Scientist: The target is a Bet v I/Major latex protein domain-containing protein from Stephania.

Target sequence: MAQIHRLQVETEVKSSAAKFYNMVRNNMPDLTKVFPECYKNIEVVEGNGRSVGSVMLWKYVVVSPKVLATKEKIEVIDDKSRSITYKVIEGEIMDIYRSFSLKIQVYEKSGGGSLVKWFVEFEKANDAVPSPNHFMNLLDMASKKLDAYLIKA

Starting minibinder: EDVVERFRRRLRDESDPEVIRRIVREVRREYRRVKRRLERLKRGGGGRRAFRRLTLYYQVLAMSLEEILEEVRRRLAQ

Co-folded model of the target and the binder:
């Protein structure tokens, strides 16, 4: 029986939910300008990059100076709830995780600003593989960097 | 249950600074072991798929152990 693991991280941001979600929804490749220490290249390799079925190639640094690559497919878009689900379909991380998917959801906060939640679901290739807490930390930092960028814009 | 999760569980339930320090020493020992494995893999191969897979595993493990150490540092600093 396959065992699905789940992690989540929450980031409080100052940007409105609409503004934050719009950046993720429509301008995600700009993350290479927002957080260049980590994101080296983001490009559309199938589809238009903004619809279900689009595939994007991400080149990034997280566990070493070596650039890793993943192809992520947009599986679900729910603009009403400000949510997008991505599935990793190719990349080095699939050598240690048999499946790996990500979901962002952006909530408006009553006092202003937003709460950005990232959910990750994954299957370990074997029981010795650690959970990807390093990737959750990357998602948290990316949310903070994006917020800082949006506030200045 | 992987070794990172075992360390996290032991730390989650523990409030005695002396016990926490002992667990931290175990984490540091494991971290050094993992780093040595990474160095051997770097020298041994680099280009083969099997070596790349194992290298990624140890890189993630090393980072996970490092995160535990930072987490404890923050806890003991408060």
């Amino acid at each position: 029986m396959a065992q699905i693991h789940r992690l989540q991280v929450e980031t409080e941001v100052k940007s409105s939910a609409a503004k934050f979600y719009n950046m993720v929804r429509n301008n995600m490749p700009d993350l290479t300008k927002v957080f260049p220490e980590c994101y080296k290249n983001i490009e559309v390799v199938e589809g238009n990059g903004r619809s279900v079925g689009s595939v994007m190639l991400w080149k990034y640094v997280v566990v070493s100076p070596k650039v890793l690559a993943t192809k992520e497919k947009i599986e679900v878009i729910d603009d009403k709830s400000r949510s997008i689900t991505y599935k990793v379909i190719e990349g080095e991380i699939m050598d240690i995780y048999r499946s790996f998917s990500l979901k962002i959801q952006v909530y408006e906060k009553s006092g202003g600003g937003s709460l950005v939640k990232w959910f990750v679901e994954f299957e370990k290739a074997n029981d010795a593989v650690p959970s990807p807490n390093h990737f959750m930390n990357l998602l948290d930092m990316a949310s903070k960097k994006l917020d800082a960028y949006l506030i200045k814009a | 249950e992987d070794v990172v999760e075992r360390f996290r569980r032991r730390l989650r339930d523990e409030s005695d600074p002396e016990v926490i320090r002992r667990i931290v020493r175990e984490v540091r020992r494991e971290y050094r072991r993992v780093k040595r494995r990474l160095e051997r893999l770097k020298r041994g191969g680099g280009g083969r798929r099997a070596f790349r897979r194992l290298t990624l595993y140890y890189q993630v493990l090393a980072m996970s152990l490092e995160e535990i150490l930072e987490e404890v540092r923050r806890r003991l600093a408060q």

Colleague: All structures and binding outcomes here are computer predictions, not laboratory measurements.

Scientist: What does S64N do to the binder in the first trial?

Colleague: It is predicted to bind worse. S64, in the binder's third helix, grazes the target's P130 and S131. Asparagine also reaches N133 and H134, but only loosely. Meanwhile binder D2 loses target V129 and binder L61 loses P130, which may explain the cost. The starting design stays.

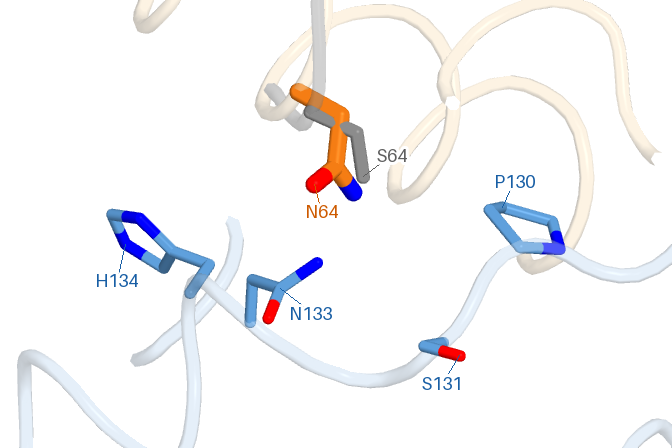
S64N near target P130, S131, N133 and H134, with the old side chain gray, the new one orange and target residues blue. Each close-up shows one of several predicted models, with close polar atoms joined by dashes; the description keeps to bonds found in a majority of the models.

Scientist: And R52Y with V60W?

Colleague: That is expected to be a far weaker binder, with no reliable placement on the target. Both sit in the third helix, where R52 brushes target K66 and V60 nestles against I96, P130 and H134. Tryptophan may crowd that spot, but the changes aren't tested separately.

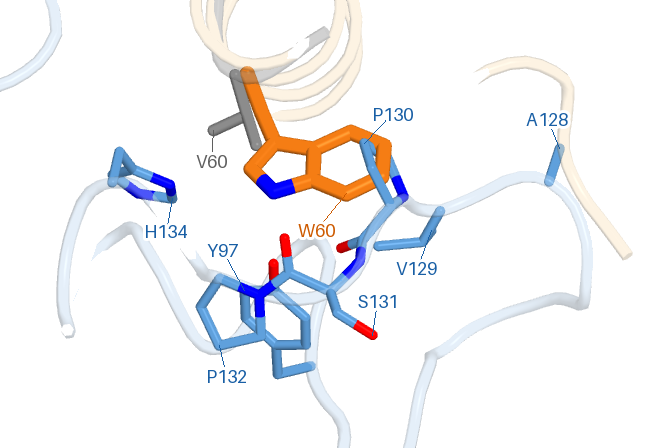
V60W overlaid on the earlier pose, near target Y97, P130 and H134.

Scientist: How about Q59N?

Colleague: The design is predicted to bind worse. The shortened amide, also in the third helix, still meets target V63, but binder L61 loses P130. Perhaps the helix seats differently.

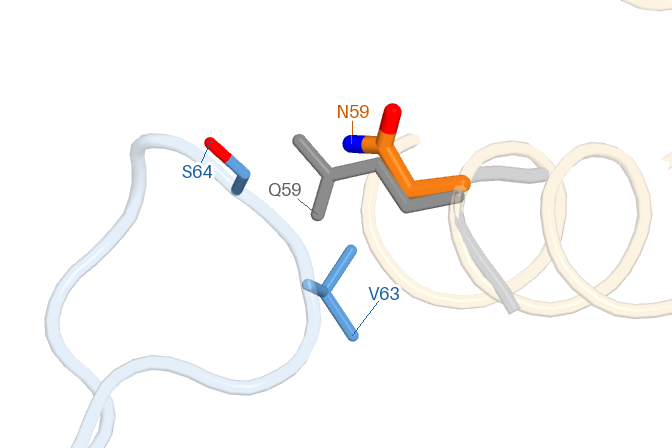
Q59N beside target V63 and S64.

Scientist: What happens with M63I?

Colleague: It is expected to be a stronger binder and becomes the best design so far. Methionine, in the third helix, lies against target V62, V63 and H134, and isoleucine keeps the last two. A stiffer hydrophobic side chain may fit more neatly, though the contacts alone don't explain the gain.

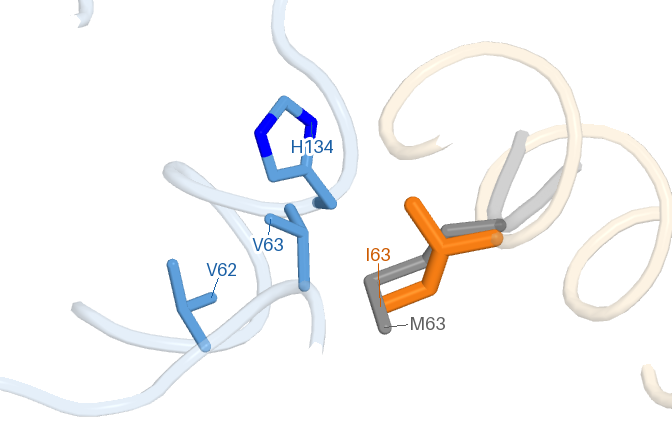
M63I with target V62, V63 and H134.

Scientist: Building on that, V4I and V60I?

Colleague: Together they are predicted to bind far worse, and the complex is uncertain. Binder V4, in the first helix, and V60 both touch target P130. Each gains just one carbon, so space there may be tight, but either could be responsible.

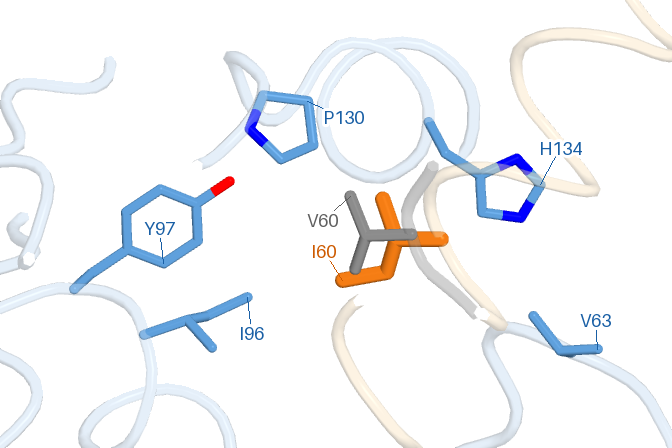
V60I among target V63, I96, Y97, P130 and H134.

Scientist: What about D2E with L56V?

Colleague: Expect a far weaker binder, with no dependable pose. Binder D2, in the opening loop, forms a salt bridge with target K124 and rests against A128, V129 and P130. L56, in the third helix, contacts target E92 and I96. Glutamate keeps the charge but lengthens the reach, while valine shortens it, so either might spoil the fit.

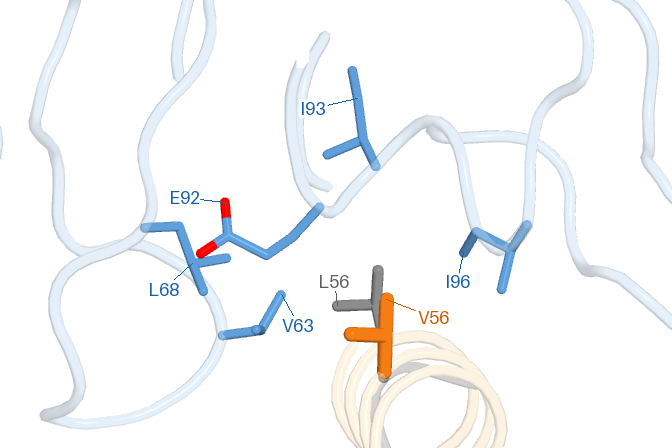
L56V overlaid on the earlier pose, near target E92, I93 and I96.

Scientist: And D2W plus Q59N?

Colleague: This pair is predicted to bind far worse, and its position is unresolved. Tryptophan cannot make the salt bridge to target K124. Q59N alone cost less in the starting design, which suggests D2W adds harm.

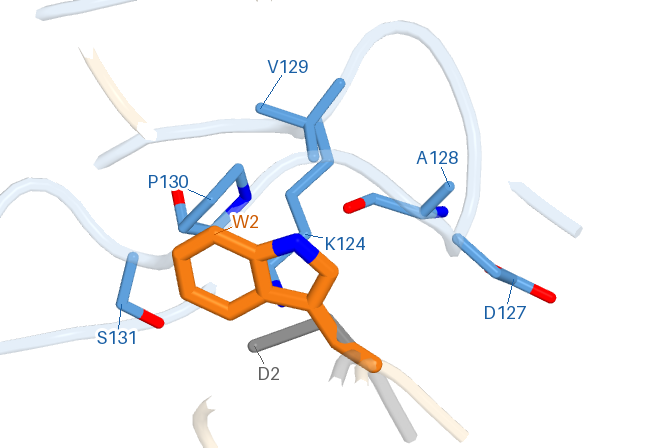
D2W overlaid on the earlier pose, near target K124, A128, V129 and P130.

Scientist: How do D2N and L56R fare?

Colleague: They are expected to give a far weaker binder, again without a trustworthy complex. Asparagine removes the charge facing target K124, and arginine puts one beside hydrophobic I96. Both are plausible causes.

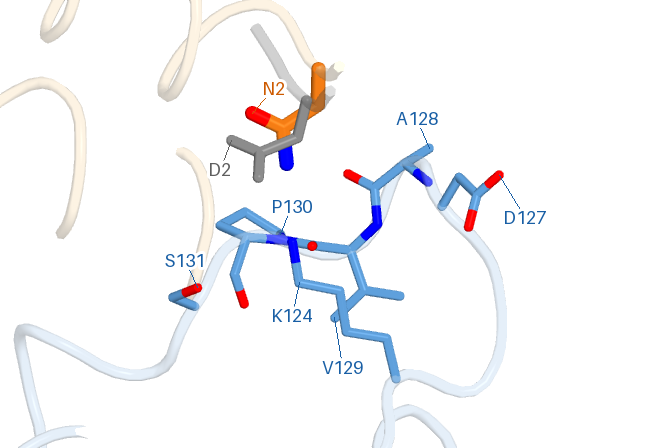
D2N overlaid on the earlier pose, near target K124, A128, V129 and P130.

Scientist: Next, L56I with Y57A?

Colleague: The variant is predicted to bind far worse, with no clear docking arrangement. Binder Y57, in the third helix, covers target A128, V129 and P130, and alanine strips away that ring. Isoleucine also reshapes the side chain facing I96, so the blame can't be assigned.

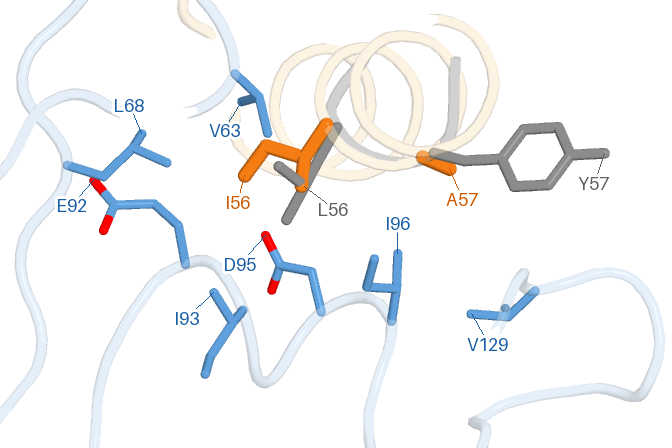
L56I and Y57A overlaid on the earlier pose, near target E92, I96 and V129.

Scientist: What comes of S64N with E67M?

Colleague: This is expected to be a stronger binder, and both changes join M63I in the best design so far. Binder N64 hydrogen-bonds to target N133 and H134, where serine only skimmed P130 and S131. Further along the helix, E67 touched H134 and hydrogen-bonded to N137. Methionine gives up that bond and lies against N133 and H134. S64N alone hurt the starting design, so its effect may depend on its neighbours, but E67M is never tested alone.

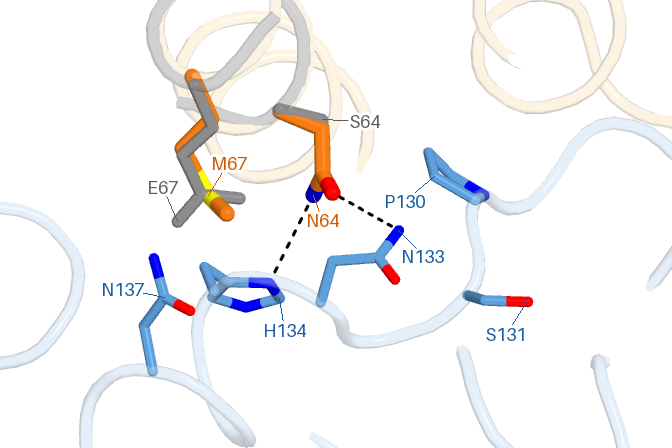
S64N and E67M with target N133, H134 and N137.

Scientist: From there, L56M?

Colleague: It is predicted to bind about equally well, so leucine stays. Methionine keeps target E92 and I96 and adds L68. A flexible hydrophobic chain seems tolerated, though the added contact brings no evident gain.

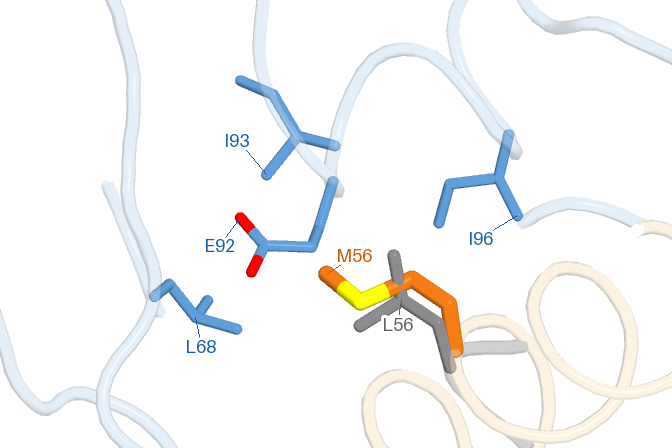
L56M among target L68, E92, I93 and I96.

Scientist: And D2N with Q59F?

Colleague: That combination is predicted to bind worse. Binder N2 keeps target A128 and hydrogen-bonds to the V129 backbone, while binder E5 takes over the K124 salt bridge. F59 touches target K66 as well as V63, and binder L56 and I63 pick up I93 and V62. However, binder L61 loses P130 and N64 loses its bond to N133. The gains apparently don't cover the losses, and neither change is isolated.

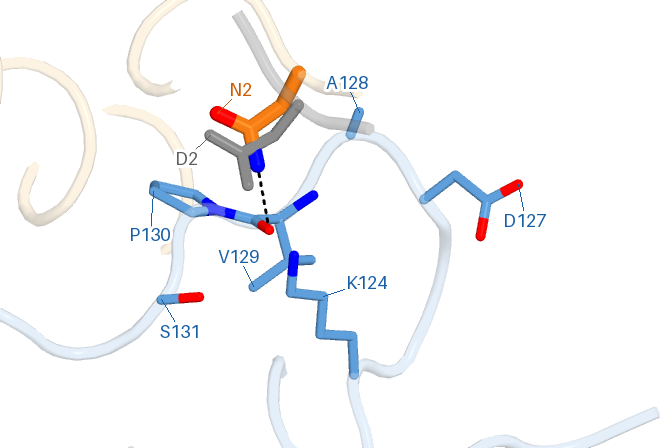
D2N beside target K124, A128, V129 and P130.

Scientist: What about E1R with R52E?

Colleague: A far weaker binder is expected, with no credible pose. In the best design so far, binder R52 forms a salt bridge with target D95, which glutamate would probably repel. E1, at the tip of the opening loop, only grazes target D127. Either charge reversal could matter.

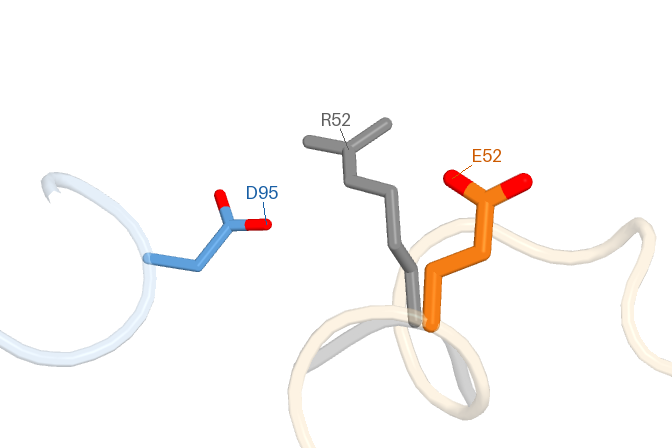
R52E overlaid on the earlier pose, near target D95.

Scientist: And E1R alone?

Colleague: It too is predicted to bind far worse and cannot be placed reliably. E1R is therefore enough for a large loss, leaving the effect of R52E unknown. The faint contact with target D127 doesn't explain this, though a positive charge near target K124 might be unfavorable.

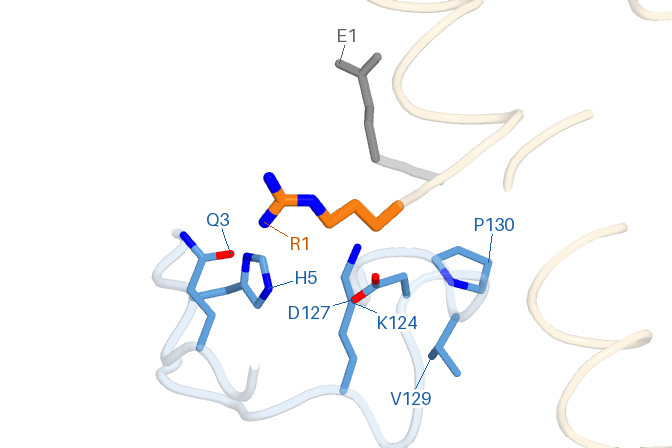
E1R overlaid on the earlier pose, near target K124, D127 and V129.

Scientist: What does E70D do?

Colleague: Predicted binding is essentially unchanged, and glutamate stays. Neither acid at this third-helix position makes lasting contact with the target.

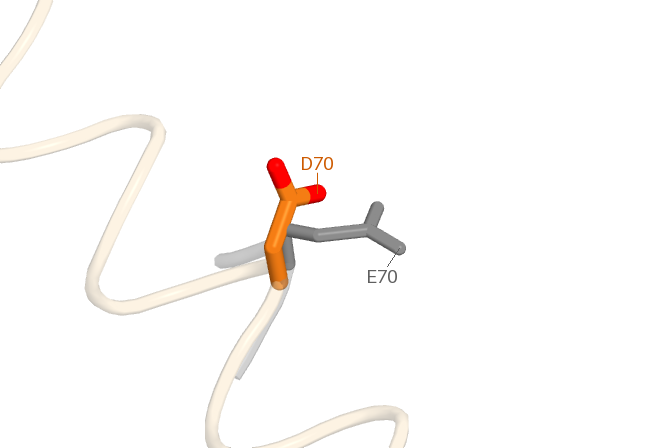
E70D, with no target residue close enough to be drawn.

Scientist: How about D2V?

Colleague: It is expected to be a far weaker binder. Valine still touches target A128, V129 and P130 but cannot pair with K124. Binder E5 takes that role and hydrogen-bonds to S131, yet binder V4 and L61 lose P130, and N64 loses its bond to N133. Aspartate may help align the whole interface.

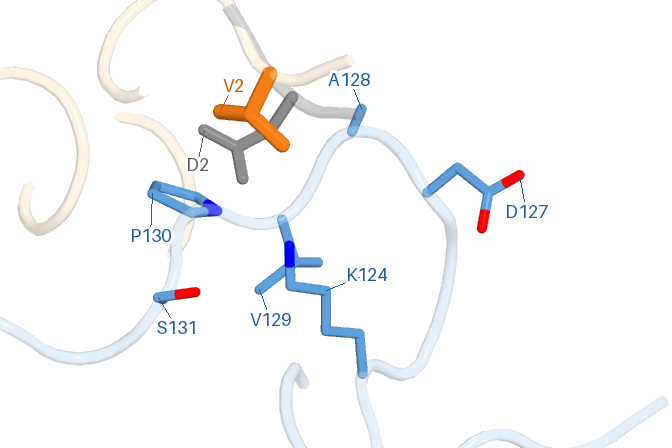
D2V beside target K124, A128, V129 and P130.

Scientist: And L56V by itself?

Colleague: The design is predicted to bind worse. Valine still meets target E92 and I96, and binder I63 gains V62, so no lost contact explains it. Since leucine and methionine do about equally well, valine may be too short or suit the helix less. The larger loss with D2E, in an earlier design, hints that lengthening D2 also hurts.

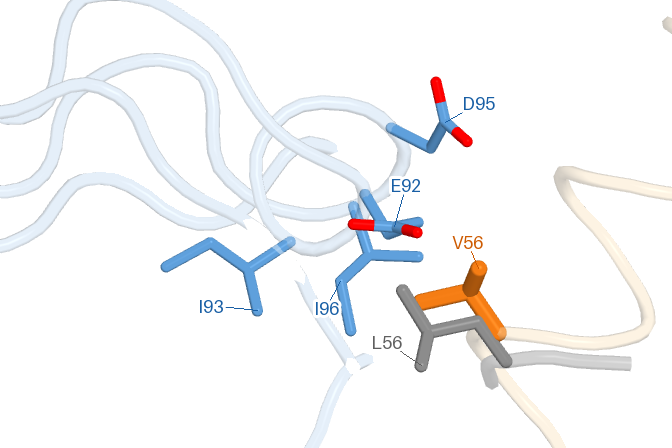
L56V with target E92, I93, D95 and I96.

Scientist: Which design is best overall?

Colleague: The one carrying M63I, S64N and E67M. It is predicted to bind far better than the start, with a confidently modelled interface.

Final sequence: EDVVERFRRRLRDESDPEVIRRIVREVRREYRRVKRRLERLKRGGGGRRAFRRLTLYYQVLAINLEMILEEVRRRLAQ

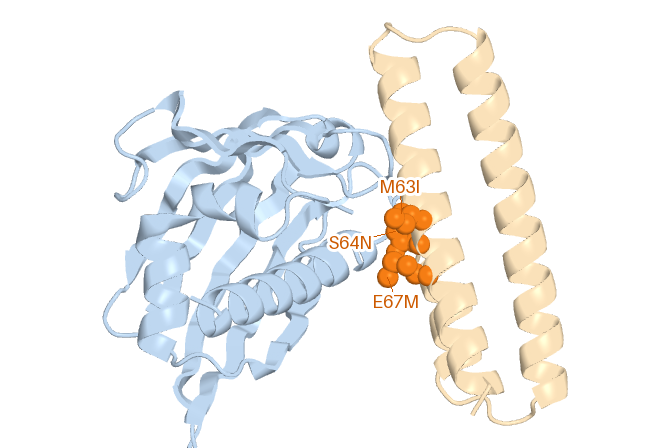
The final complex, target pale blue and binder pale orange, with the side chains that differ from the start as orange spheres.

Scientist: So what does this target want from a binder?

Colleague: The predictions favor covering the target's loop from A128 to P130 with binder D2, V4, Y57, V60 and L61, with aspartate at position 2 pairing with target K124. Against target E92 and I96, they favor leucine or methionine at 56. Binder R52 and R53 meet target D95, and Q59 meets V63. Around target N133 and H134, they favor isoleucine at 63 and a hydrogen-bonding asparagine at 64 combined with methionine at 67.

They disfavor arginine at binder position 1, valine at 2 or 56, and asparagine at 59. Enlarging V4 or V60, trimming Y57 and replacing R52 also look risky, though that evidence comes only from paired changes.